Q: A nanobody has to hold a patch of target surface where greasy strands run beside charged loops. What chemical problem does that pose? The target is a DUF4625 domain-containing protein from an unclassified Ignavibacteria, and the sequence may be only one domain of it.
Target: MKKLLLLSLILMAFSGCEKKFNNPVETNMAVYQVAEVSSFHSFSHTLTDSIINPSITFTSVLDIRRVWIEILTPGDEKISPGAISLYDNGSPAAGDLVKGDNSYSALIIMKNEYVNGTYLISYFVEDKTSAVKKVASQTFLFDNGKSNIAPLILSVSAPDTIEVKEVPLAFIVSATVADSNGLKDIKEVYFTTVKPNQPSSGSRTMLYDDGNYTTNGDGTAEDGVFSRALSITPENEKGTYRFDFEAKDRGGLGSQVVRIYIVVK
Starting nanobody: QVKLQESGGGLVQPGGSLRLSCASSVPLTVNTSLGWYRQAPGKQRELVAGIDAFGATNYADSVKGRFTISRDDAKNTVFLQMNSLTTEDTAVYYCNAVIFVGSVSYDYWGQGTQVTVSS

In silico complex, binder last:
């Protein structure tokens, strides 16, 4: 963050007609740098403690017109539709105890209906030339205070046997998953595969509940059916493939593993 | 029951282009893989290009970079764009559909369309 911001500021200061032997006759004393951001790495919601206080401190604010943040859920959705302004106004309601201390902050209510997981705070500055830059980011682990119950794989759908053809053949694998904490608490559904005559499984292959039939073979978004389209060609080894399915929620609990076999012949 | 109807064949000069189309009497779904094959006089039928419902393709080495297979499932049609044609591309071109039902796949073939590359 500081290194990228410093590099950006240095490049802006020197990116004009600089040459090796050009001795700039002016230095931009108003160039700001991030001195620190708020230090919290986690937050647990309770009935009496639901507020986070993101803050960012600058070495100088003379060139700064506005400071704001965007907060993304683990699902890459904004927690609010607009920018969340930060203030250096000395207001306890903004979480800023000292006016003019080069520290911009806000108080943000975290709701217990927000999903568990890692949230991303991105910090933005508009300077007096109207240039906008992302100057810092911060992550924190949010616990919404609800009991976490592991997801359950109810069923898996896949072909038992596939006969290879010269053309690529597509097939869909699907897993129906439930979670007592709601479907949005499901972080990922995936499988690993053991190929014929090979001793180790491959990397995880993700399934999606995004409603993208043409890409992933998923007919209905957010219905708890996670799907993945796969392709097989003559270059694939014939034999019995083992698929191990697992789901994980945003609180870190995993389902049972569901194992199936697909025969490629 | 399943019928495939090719069109777009004909006579073309070397270096020219043609676009073949194949209309399916049934909907093209995720269970449908499509291909173009060709058979030149005195030769065996060979795969030219194949495509599945999710865009995975394969091509014969002899056409790679010159031919493009595509599908339009809303129109129940598969296409073969043939560019930079040579006399070696002269053949009857056949549309193929492989339809997967449960654990069984079924092959369907069109009647073919003649492509002739000649000056």
């Amino acid at each position: 963050m500081k290194k990228l911001l410093l590099l950006s500021l240095i490049l802006m200061a020197f990116s004009g007609c600089e040459k090796k032997f050009n001795n700039p006759v002016e230095t931009n004393m108003a160039v700001y740098q991030v001195a620190e951001v708020s230090s919290f790495h986690s937050f647990s919601h309770t009935l009496t403690d639901s507020i986070i206080n993101p803050s960012i401190t600058f070495t100088s604010v003379l060139d700064i017109r506005r400071v704001w943040i965007e907060i993304l859920t683990p699902g890459d959705e904004k927690i609010s539709p607009g920018a969340i302004s930060l203030y250096d106004n000395g207001s306890p309601a903004a979480g800023d105890l000292v006016k003019g201390d080069n520290s911009y902050s806000a108080l943000i209510i975290m709701k217990n209906e927000y999903v568990n997981g890692t949230y991303l705070i991105s910090y933005f500055v508009e300077d007096k030339t109207s240039a906008v830059k992302k100057v810092a980011s911060q992550t924190f682990l949010f616990d919404n205070g609800k009991s976490n119950i592991a997801p359950l794989i109810l069923s898996v759908s896949a072909p038992d046997t596939i006969e290879v053809k010269e053309v690529p053949l597509a097939f869909i694998v699907s897993a129906t998953v439930a979670d007592s904490n709601g479907l949005k608490d499901i972080k990922e559904v995936y499988f690993t595969t053991v190929k014929p005559n090979q001793p180790s499984s491959g990397s995880r292959t993700m399934l999606y509940d995004d409603g993208n039939y043409t890409t992933n073979g998923d007919g209905t978004a957010e219905d708890g059916v996670f799907s993945r389209a796969l392709s097989i060609t003559p270059e694939n080894e014939k034999g019995t493939y083992r698929f191990d399915f697992e789901a994980k929620d945003r609180g870190g609990l995993g389902s049972q593993v569901v194992r199936i076999y697909i025969v490629v012949k | 029951q399943v019928k495939l109807q090719e069109s777009g064949g004909g006579l073309v000069q070397p270096g020219g282009s043609l676009r073949l189309s194949c209309a399916s009497s049934v909907p093209l779904t995720v269970n449908t893989s499509l291909g173009w094959y060709r058979q030149a006089p005195g030769k065996q039928r060979e795969l030219v290009a194949g495509i599945d419902a999710f865009g995975a393709t394969n091509y014969a080495d002899s056409v790679k970079g010159r031919f493009t297979i595509s599908r339009d499932d809303a129109k129940n049609t598969v296409f073969l764009q043939m560019n930079s044609l040579t006399t070696e591309d002269t053949a009857v071109y056949y549309c193929n559909a492989v339809i997967f039902v449960g654990s069984v796949s079924y092959d369907y073939w069109g009647q073919g369309t003649q492509v002739t590359v000649s000056s």

A: The binder has to satisfy two kinds of surface at once. The target's strands offer nonpolar side chains, L169, A170, F171, I172, A229 and L230, which reward greasy partners and penalize buried polar groups left without one. Its nearby loops carry K165 and E166, opposite charges side by side, plus exposed backbone that can take hydrogen bonds.

In the starting design, the binder's V30 and F54 cover the strands, V98 lies over K165, V167 and L169, and F100 rests on P159. S33 and N58 hydrogen-bond to the target's backbone at P168 and E166, Y37 hydrogen-bonds to E166, D52 to S231, and D107 forms a salt bridge with K165. Numbering simply counts along each chain; it is not an antibody scheme. Everything here, structures and effects alike, is a plausible model prediction that no experiment has checked.

Q: Step 1 concerns CDR2. Hypothetically, would F to Y at position 54 make this binder worse at binding the target or better?

A: Worse, and by a large margin, in the prediction. The template keeps F54, which sits against the target's A170, I172, T214, T215 and A229. With Y54 the model finds no placement it trusts, so there are no new contacts to compare. A likely reason is that tyrosine brings a polar hydroxyl to a largely nonpolar pocket.

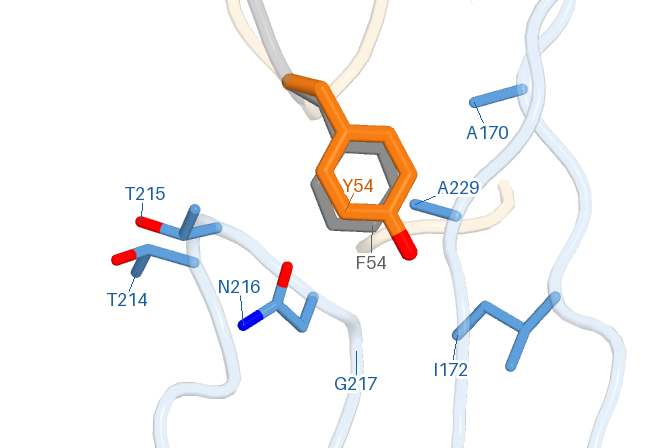
F to Y at position 54, with the old side chain gray, the new one orange and the target's A170, I172, T214, T215 and A229 among the residues in blue. In every panel, a dashed line is a polar contact in that particular model; the text follows the consensus of the predictions, so the two can differ.

Q: Step 2 stays in CDR2. Is the T to P variant at position 57 an upgrade or a downgrade for binding to the target?

A: A downgrade, predicted to be a large one, so T57 stays in the template. T57 only grazes the target's P168, so lost contact cannot account for the size of the effect. P57 leaves the model without a reliable pose. Proline is rigid and lacks a backbone NH, so it may disturb the loop itself, though that is an inference.

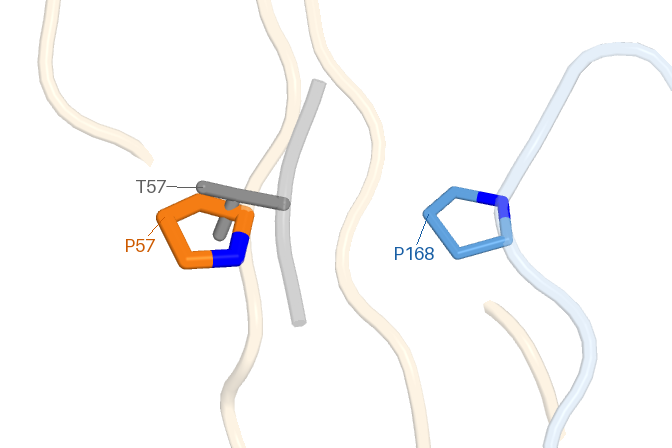
T to P at position 57, laid onto the earlier pose beside the target's P168.

Q: Step 3 puts the same residue type elsewhere in CDR2. Does G to P at position 50 weaken the interaction between the binder and the target?

A: No, the predicted interaction is essentially unaffected in strength, but the pose is different. G50 lies near the target's V167 and P168; P50 instead sits loosely by L6 and I10, far away in the target's sequence. The similar standing therefore says little about whether proline suits the original site. The template retains G50.

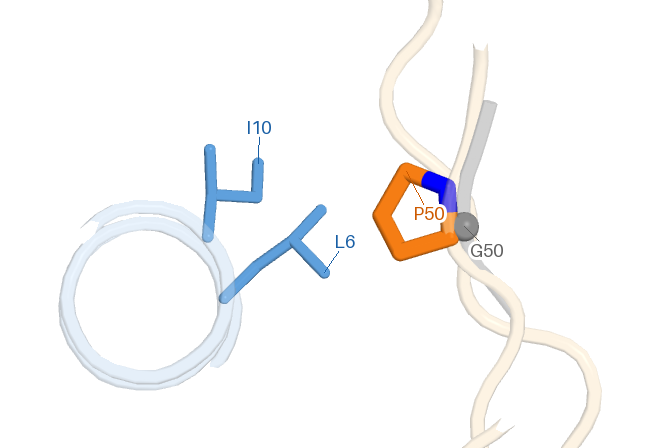
G to P at position 50, with the old binder laid onto the new pose near the target's L6 and I10.

Q: Step 4 moves to CDR3. Does S to R at position 105 impair binding of this binder to the target?

A: No; predicted binding is left about where it was, and S105 stays in the template. The serine sits lightly near the target's E163 and K165, while R105 hydrogen-bonds through its side chain to the backbone of E163. Elsewhere, N31 gains packing on I172 and L47 on V167, but S33 loses its hydrogen bond to P168 and D52 its packing on A170. The gains and losses may roughly cancel.

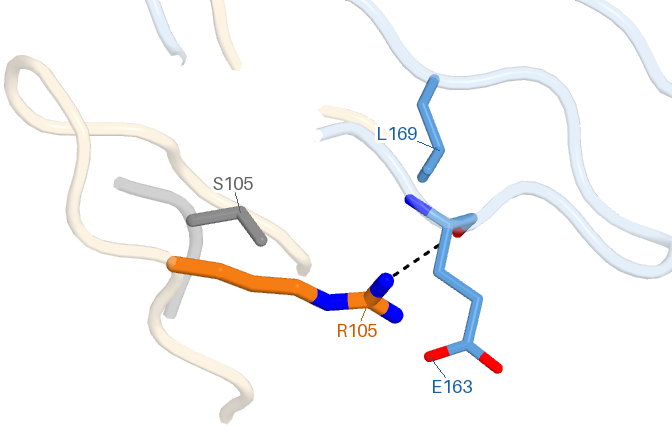
S to R at position 105, with the old binder laid onto the new pose near the target's E163 and L169.

Q: Step 5 returns to that serine. Comment on whether S to E at position 105 favours or disfavours binding to the target.

A: It strongly disfavours binding, according to the model, and the template again keeps S105. No dependable pose emerges for E105. The serine's neighbours are the target's E163 and K165, so a negative side chain could attract the lysine but would also face a like charge on E163. That repulsion is a possible reason, not an established one.

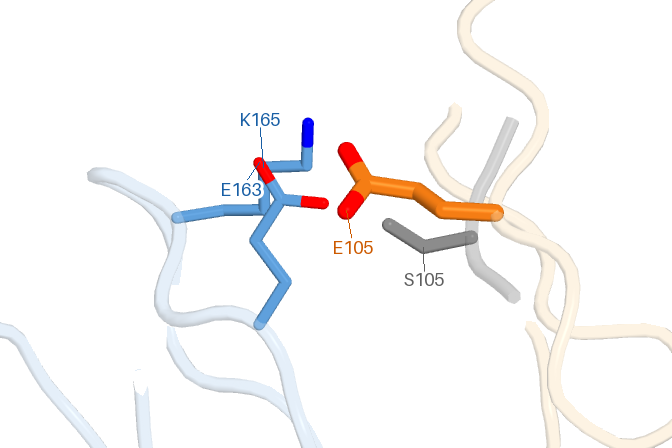
S to E at position 105, laid onto the earlier pose beside the target's E163 and K165.

Q: Step 6 is also in CDR3. Hypothetically, would V to Q at position 98 make this binder better at binding the target or worse?

A: Worse, the prediction says, so V98 remains in the template. V98 packs against the target's K165, V167 and L169; the model cannot place the Q98 variant with confidence. Glutamine is polar, and probably pays a price for sitting against V167 and L169, where valine is at home.

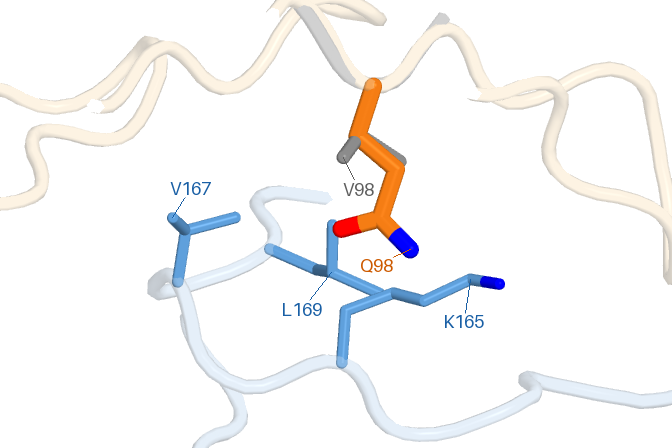
V to Q at position 98, laid onto the earlier pose beside the target's K165, V167 and L169.

Q: Step 7 makes two substitutions together in CDR3: V to I at position 98 and F to L at position 100. Is this variant a downgrade or an upgrade for binding to the target?

A: An upgrade, by prediction, and both substitutions pass into the template. I98 still covers the target's K165 and L169 but no longer packs on V167. L100 leaves P159 for F171, a greasy partner on the strand. The unchanged S103 also gains side-chain hydrogen bonds to the backbone of D160 and T161. Nonpolar side chains plausibly suit both positions, but the pair was changed together, so neither can be given the credit.

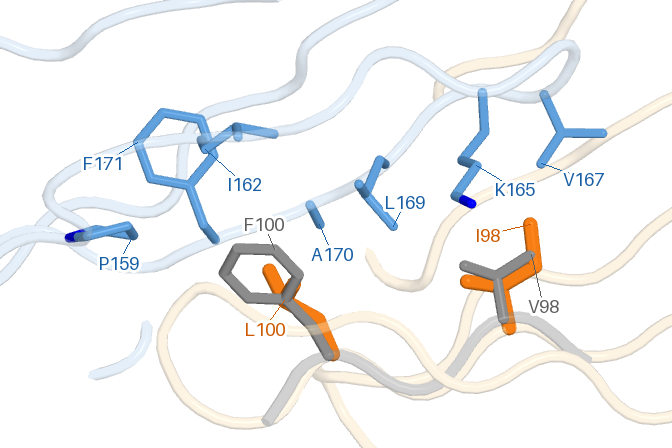
V to I at position 98 and F to L at position 100, with the target's P159, K165, L169 and F171 among the residues drawn.

Q: Step 8 pairs G to S at position 35, in CDR1, with N to H at position 58, in CDR2. Do they weaken the interaction between the binder and the target?

A: Yes, the interaction is predicted to weaken, so G35 and N58 stay in the template. Position 35 merely skirts the target's V167 before and after. H58 keeps its packing on P168 and adds P234 and a hydrogen bond to E235, but gives up N58's hydrogen bond to the backbone of E166. The salt bridge from D107 to K165 disappears too. Those lost polar contacts may outweigh the new ones; the two substitutions cannot be separated.

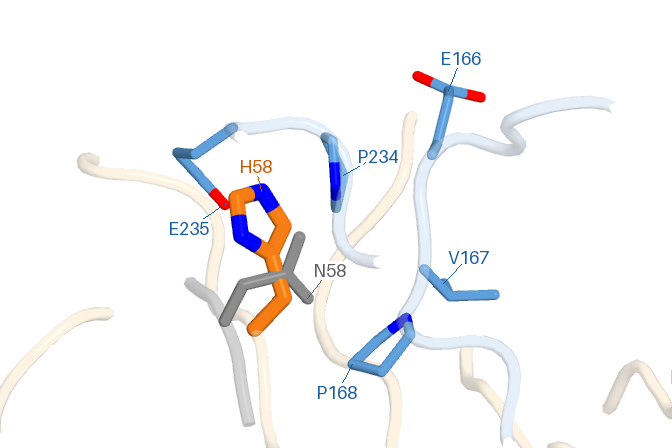
N to H at position 58, near the target's E166, P168, P234 and E235.

Q: Step 9 turns to another CDR2 position. Does A to V at position 56 impair binding of this binder to the target?

A: No, it improves predicted binding, and V56 enters the template. A56 already packs on the target's P168; V56 keeps that contact and reaches S231 as well. The larger nonpolar side chain probably covers more of the surface around the proline.

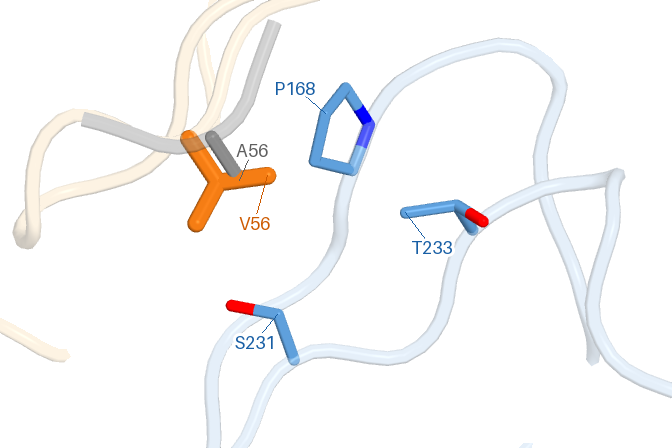
A to V at position 56, near the target's P168, S231 and T233.

Q: Step 10 revisits position 54. Comment on whether F to L there favours or disfavours binding to the target.

A: It favours binding in the model, and L54 joins the template. F54 packs on the target's A170, T214, T215 and A229, whereas L54 shifts to A229, L230 and S231. D52 also gains packing on L169. Leucine stays nonpolar but is smaller than phenylalanine, which may let it fit this patch better.

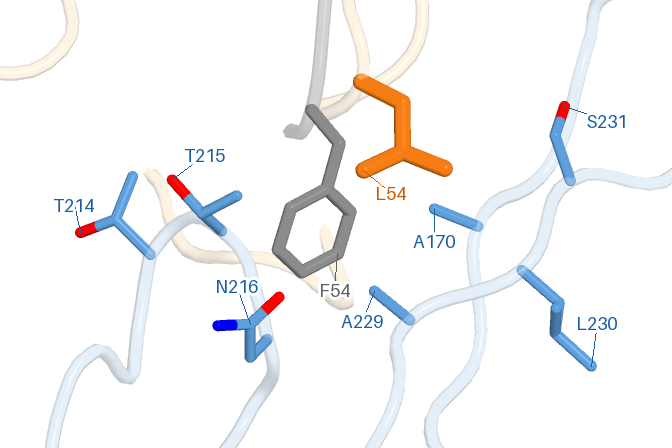
F to L at position 54, with the target's A170, T214, T215, A229, L230 and S231 among the residues drawn.

Q: Step 11 combines L to F at position 54 with V to G at position 56. Hypothetically, would the pair make this binder worse at binding the target or better?

A: Worse, by prediction; the template keeps L54 and V56. F54 returns to A170, I172, T215 and A229 on the target, losing L230 and S231, while G56 only brushes P168. D52 also loses L169. The F-to-L comparison in step 10 already favours leucine here, and glycine has no side chain to cover the proline, but how much each substitution contributes is unresolved.

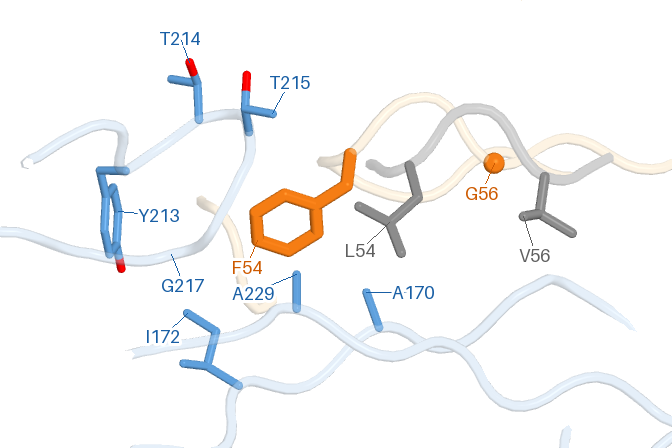
L to F at position 54 and V to G at position 56, with the target's A170, I172, T215 and A229 among the residues drawn.

Q: Step 12 joins N to F at position 31, in CDR1, with N to S at position 58. Is this variant an upgrade or a downgrade for binding to the target?

A: A downgrade, and a large one in the prediction, so both asparagines stay in the template. N31 lies near the target's A170, F171, I172 and Y213, but F31 finds no lasting partner. S58 still packs on P168 without the hydrogen bond to E166's backbone. The neighbouring T32 gains packing and a backbone-to-backbone hydrogen bond at A170, yet V30 loses I172, Y37 loses E166 and L54 loses S231. An exposed aromatic and a shorter polar side chain may both hurt; their shares are unknown.

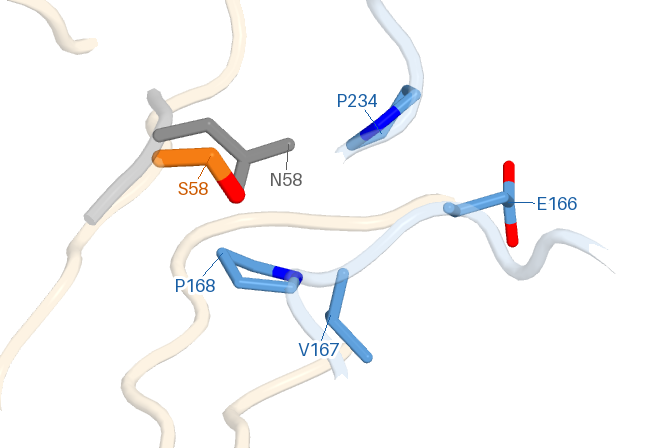
N to S at position 58, near the target's E166, V167, P168 and P234.

Q: Step 13 goes to the neighbouring CDR1 position. Does V to I at position 30 weaken the interaction between the binder and the target?

A: No, the interaction is predicted to stay essentially the same, and the template keeps V30. V30 packs on the target's I172; I30 holds that and adds Y213 and A229. Both side chains are nonpolar, which fits the similar result, though the contacts don't show why the extra packing brings no gain.

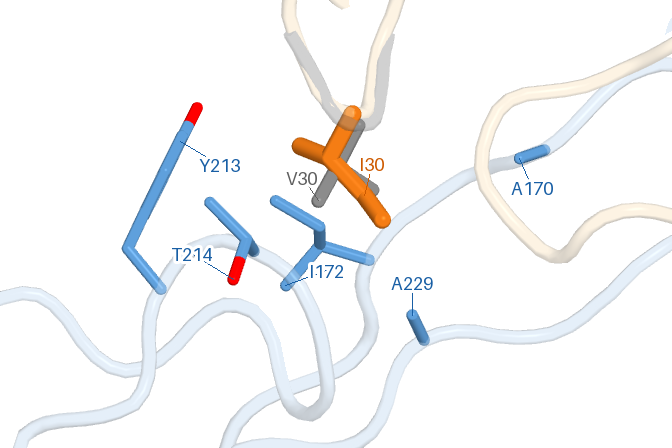
V to I at position 30, near the target's A170, I172, Y213, T214 and A229.

Q: Step 14 is back in CDR2. Does A to V at position 53 impair binding of this binder to the target?

A: Yes, predicted binding is impaired, so A53 stays in the template. A53 sits lightly near the target's A170, and V53 adds only a loose approach to T214. V56 gains S231, but D52 loses its packing on L169. The extra bulk may nudge the loop out of its preferred arrangement.

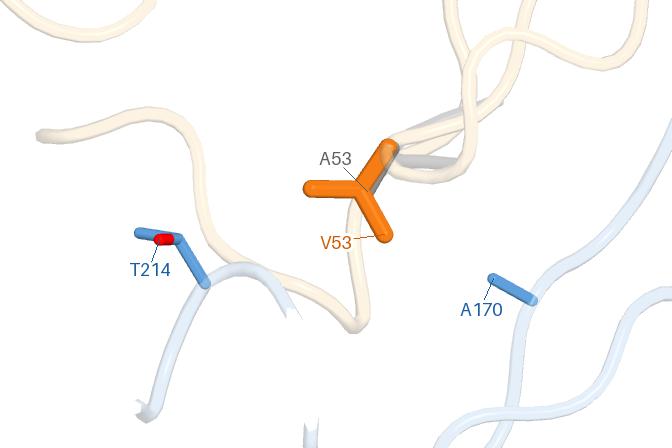
A to V at position 53, near the target's A170 and T214.

Q: Step 15 returns to CDR1. Comment on whether L to F at position 34 favours or disfavours binding to the target.

A: It does neither, the model suggests, and L34 stays in the template. Leucine and phenylalanine alike come only loosely near the target's V167, so little direct change is expected. L100 does lose its packing on F171, and the contacts don't explain why that costs so little.

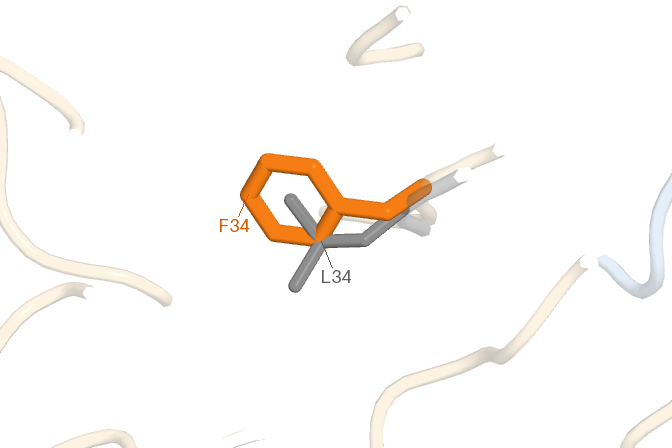
L to F at position 34, where no target residue is close enough to be drawn.

Q: Which design stands at the end, and how does it compare with the start?

A: The best design is the template with V56, L54, I98 and L100, predicted to bind far better than the starting nanobody.
Final design: QVKLQESGGGLVQPGGSLRLSCASSVPLTVNTSLGWYRQAPGKQRELVAGIDALGVTNYADSVKGRFTISRDDAKNTVFLQMNSLTTEDTAVYYCNAIILVGSVSYDYWGQGTQVTVSS

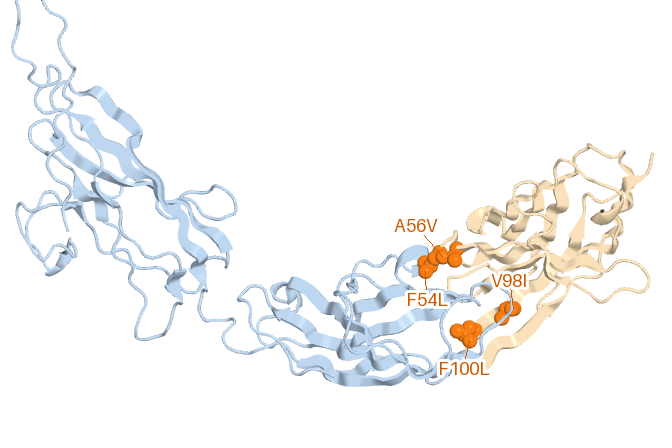
The whole final complex, with the target pale blue, the binder pale orange and the side chains that differ from the start shown as orange spheres.

Q: What, then, does this target want from a binder?

A: The predictions favor a nonpolar core with well-placed polar contacts around it. At position 54, leucine does better than phenylalanine, and tyrosine does far worse, so a compact greasy side chain suits A229 and L230. Position 56 favors valine over alanine, against P168; glycine looks unpromising but was tried only alongside another change. Position 98 wants a nonpolar side chain, not glutamine. Isoleucine there and leucine at 100 come as a favorable pair, over L169 and F171. Position 30 accepts valine or isoleucine.

Around that core, N58 is best kept: both variants that replace it lose the hydrogen bond to E166's backbone and are predicted to bind worse, though each carries a second substitution. S33, Y37, D52 and S103 supply further hydrogen bonds in the final model, but none was itself varied. Position 105 tolerates serine or arginine, while glutamate near E163 is best avoided. So are proline at 57 and added bulk at 53, even though both positions hardly meet the target.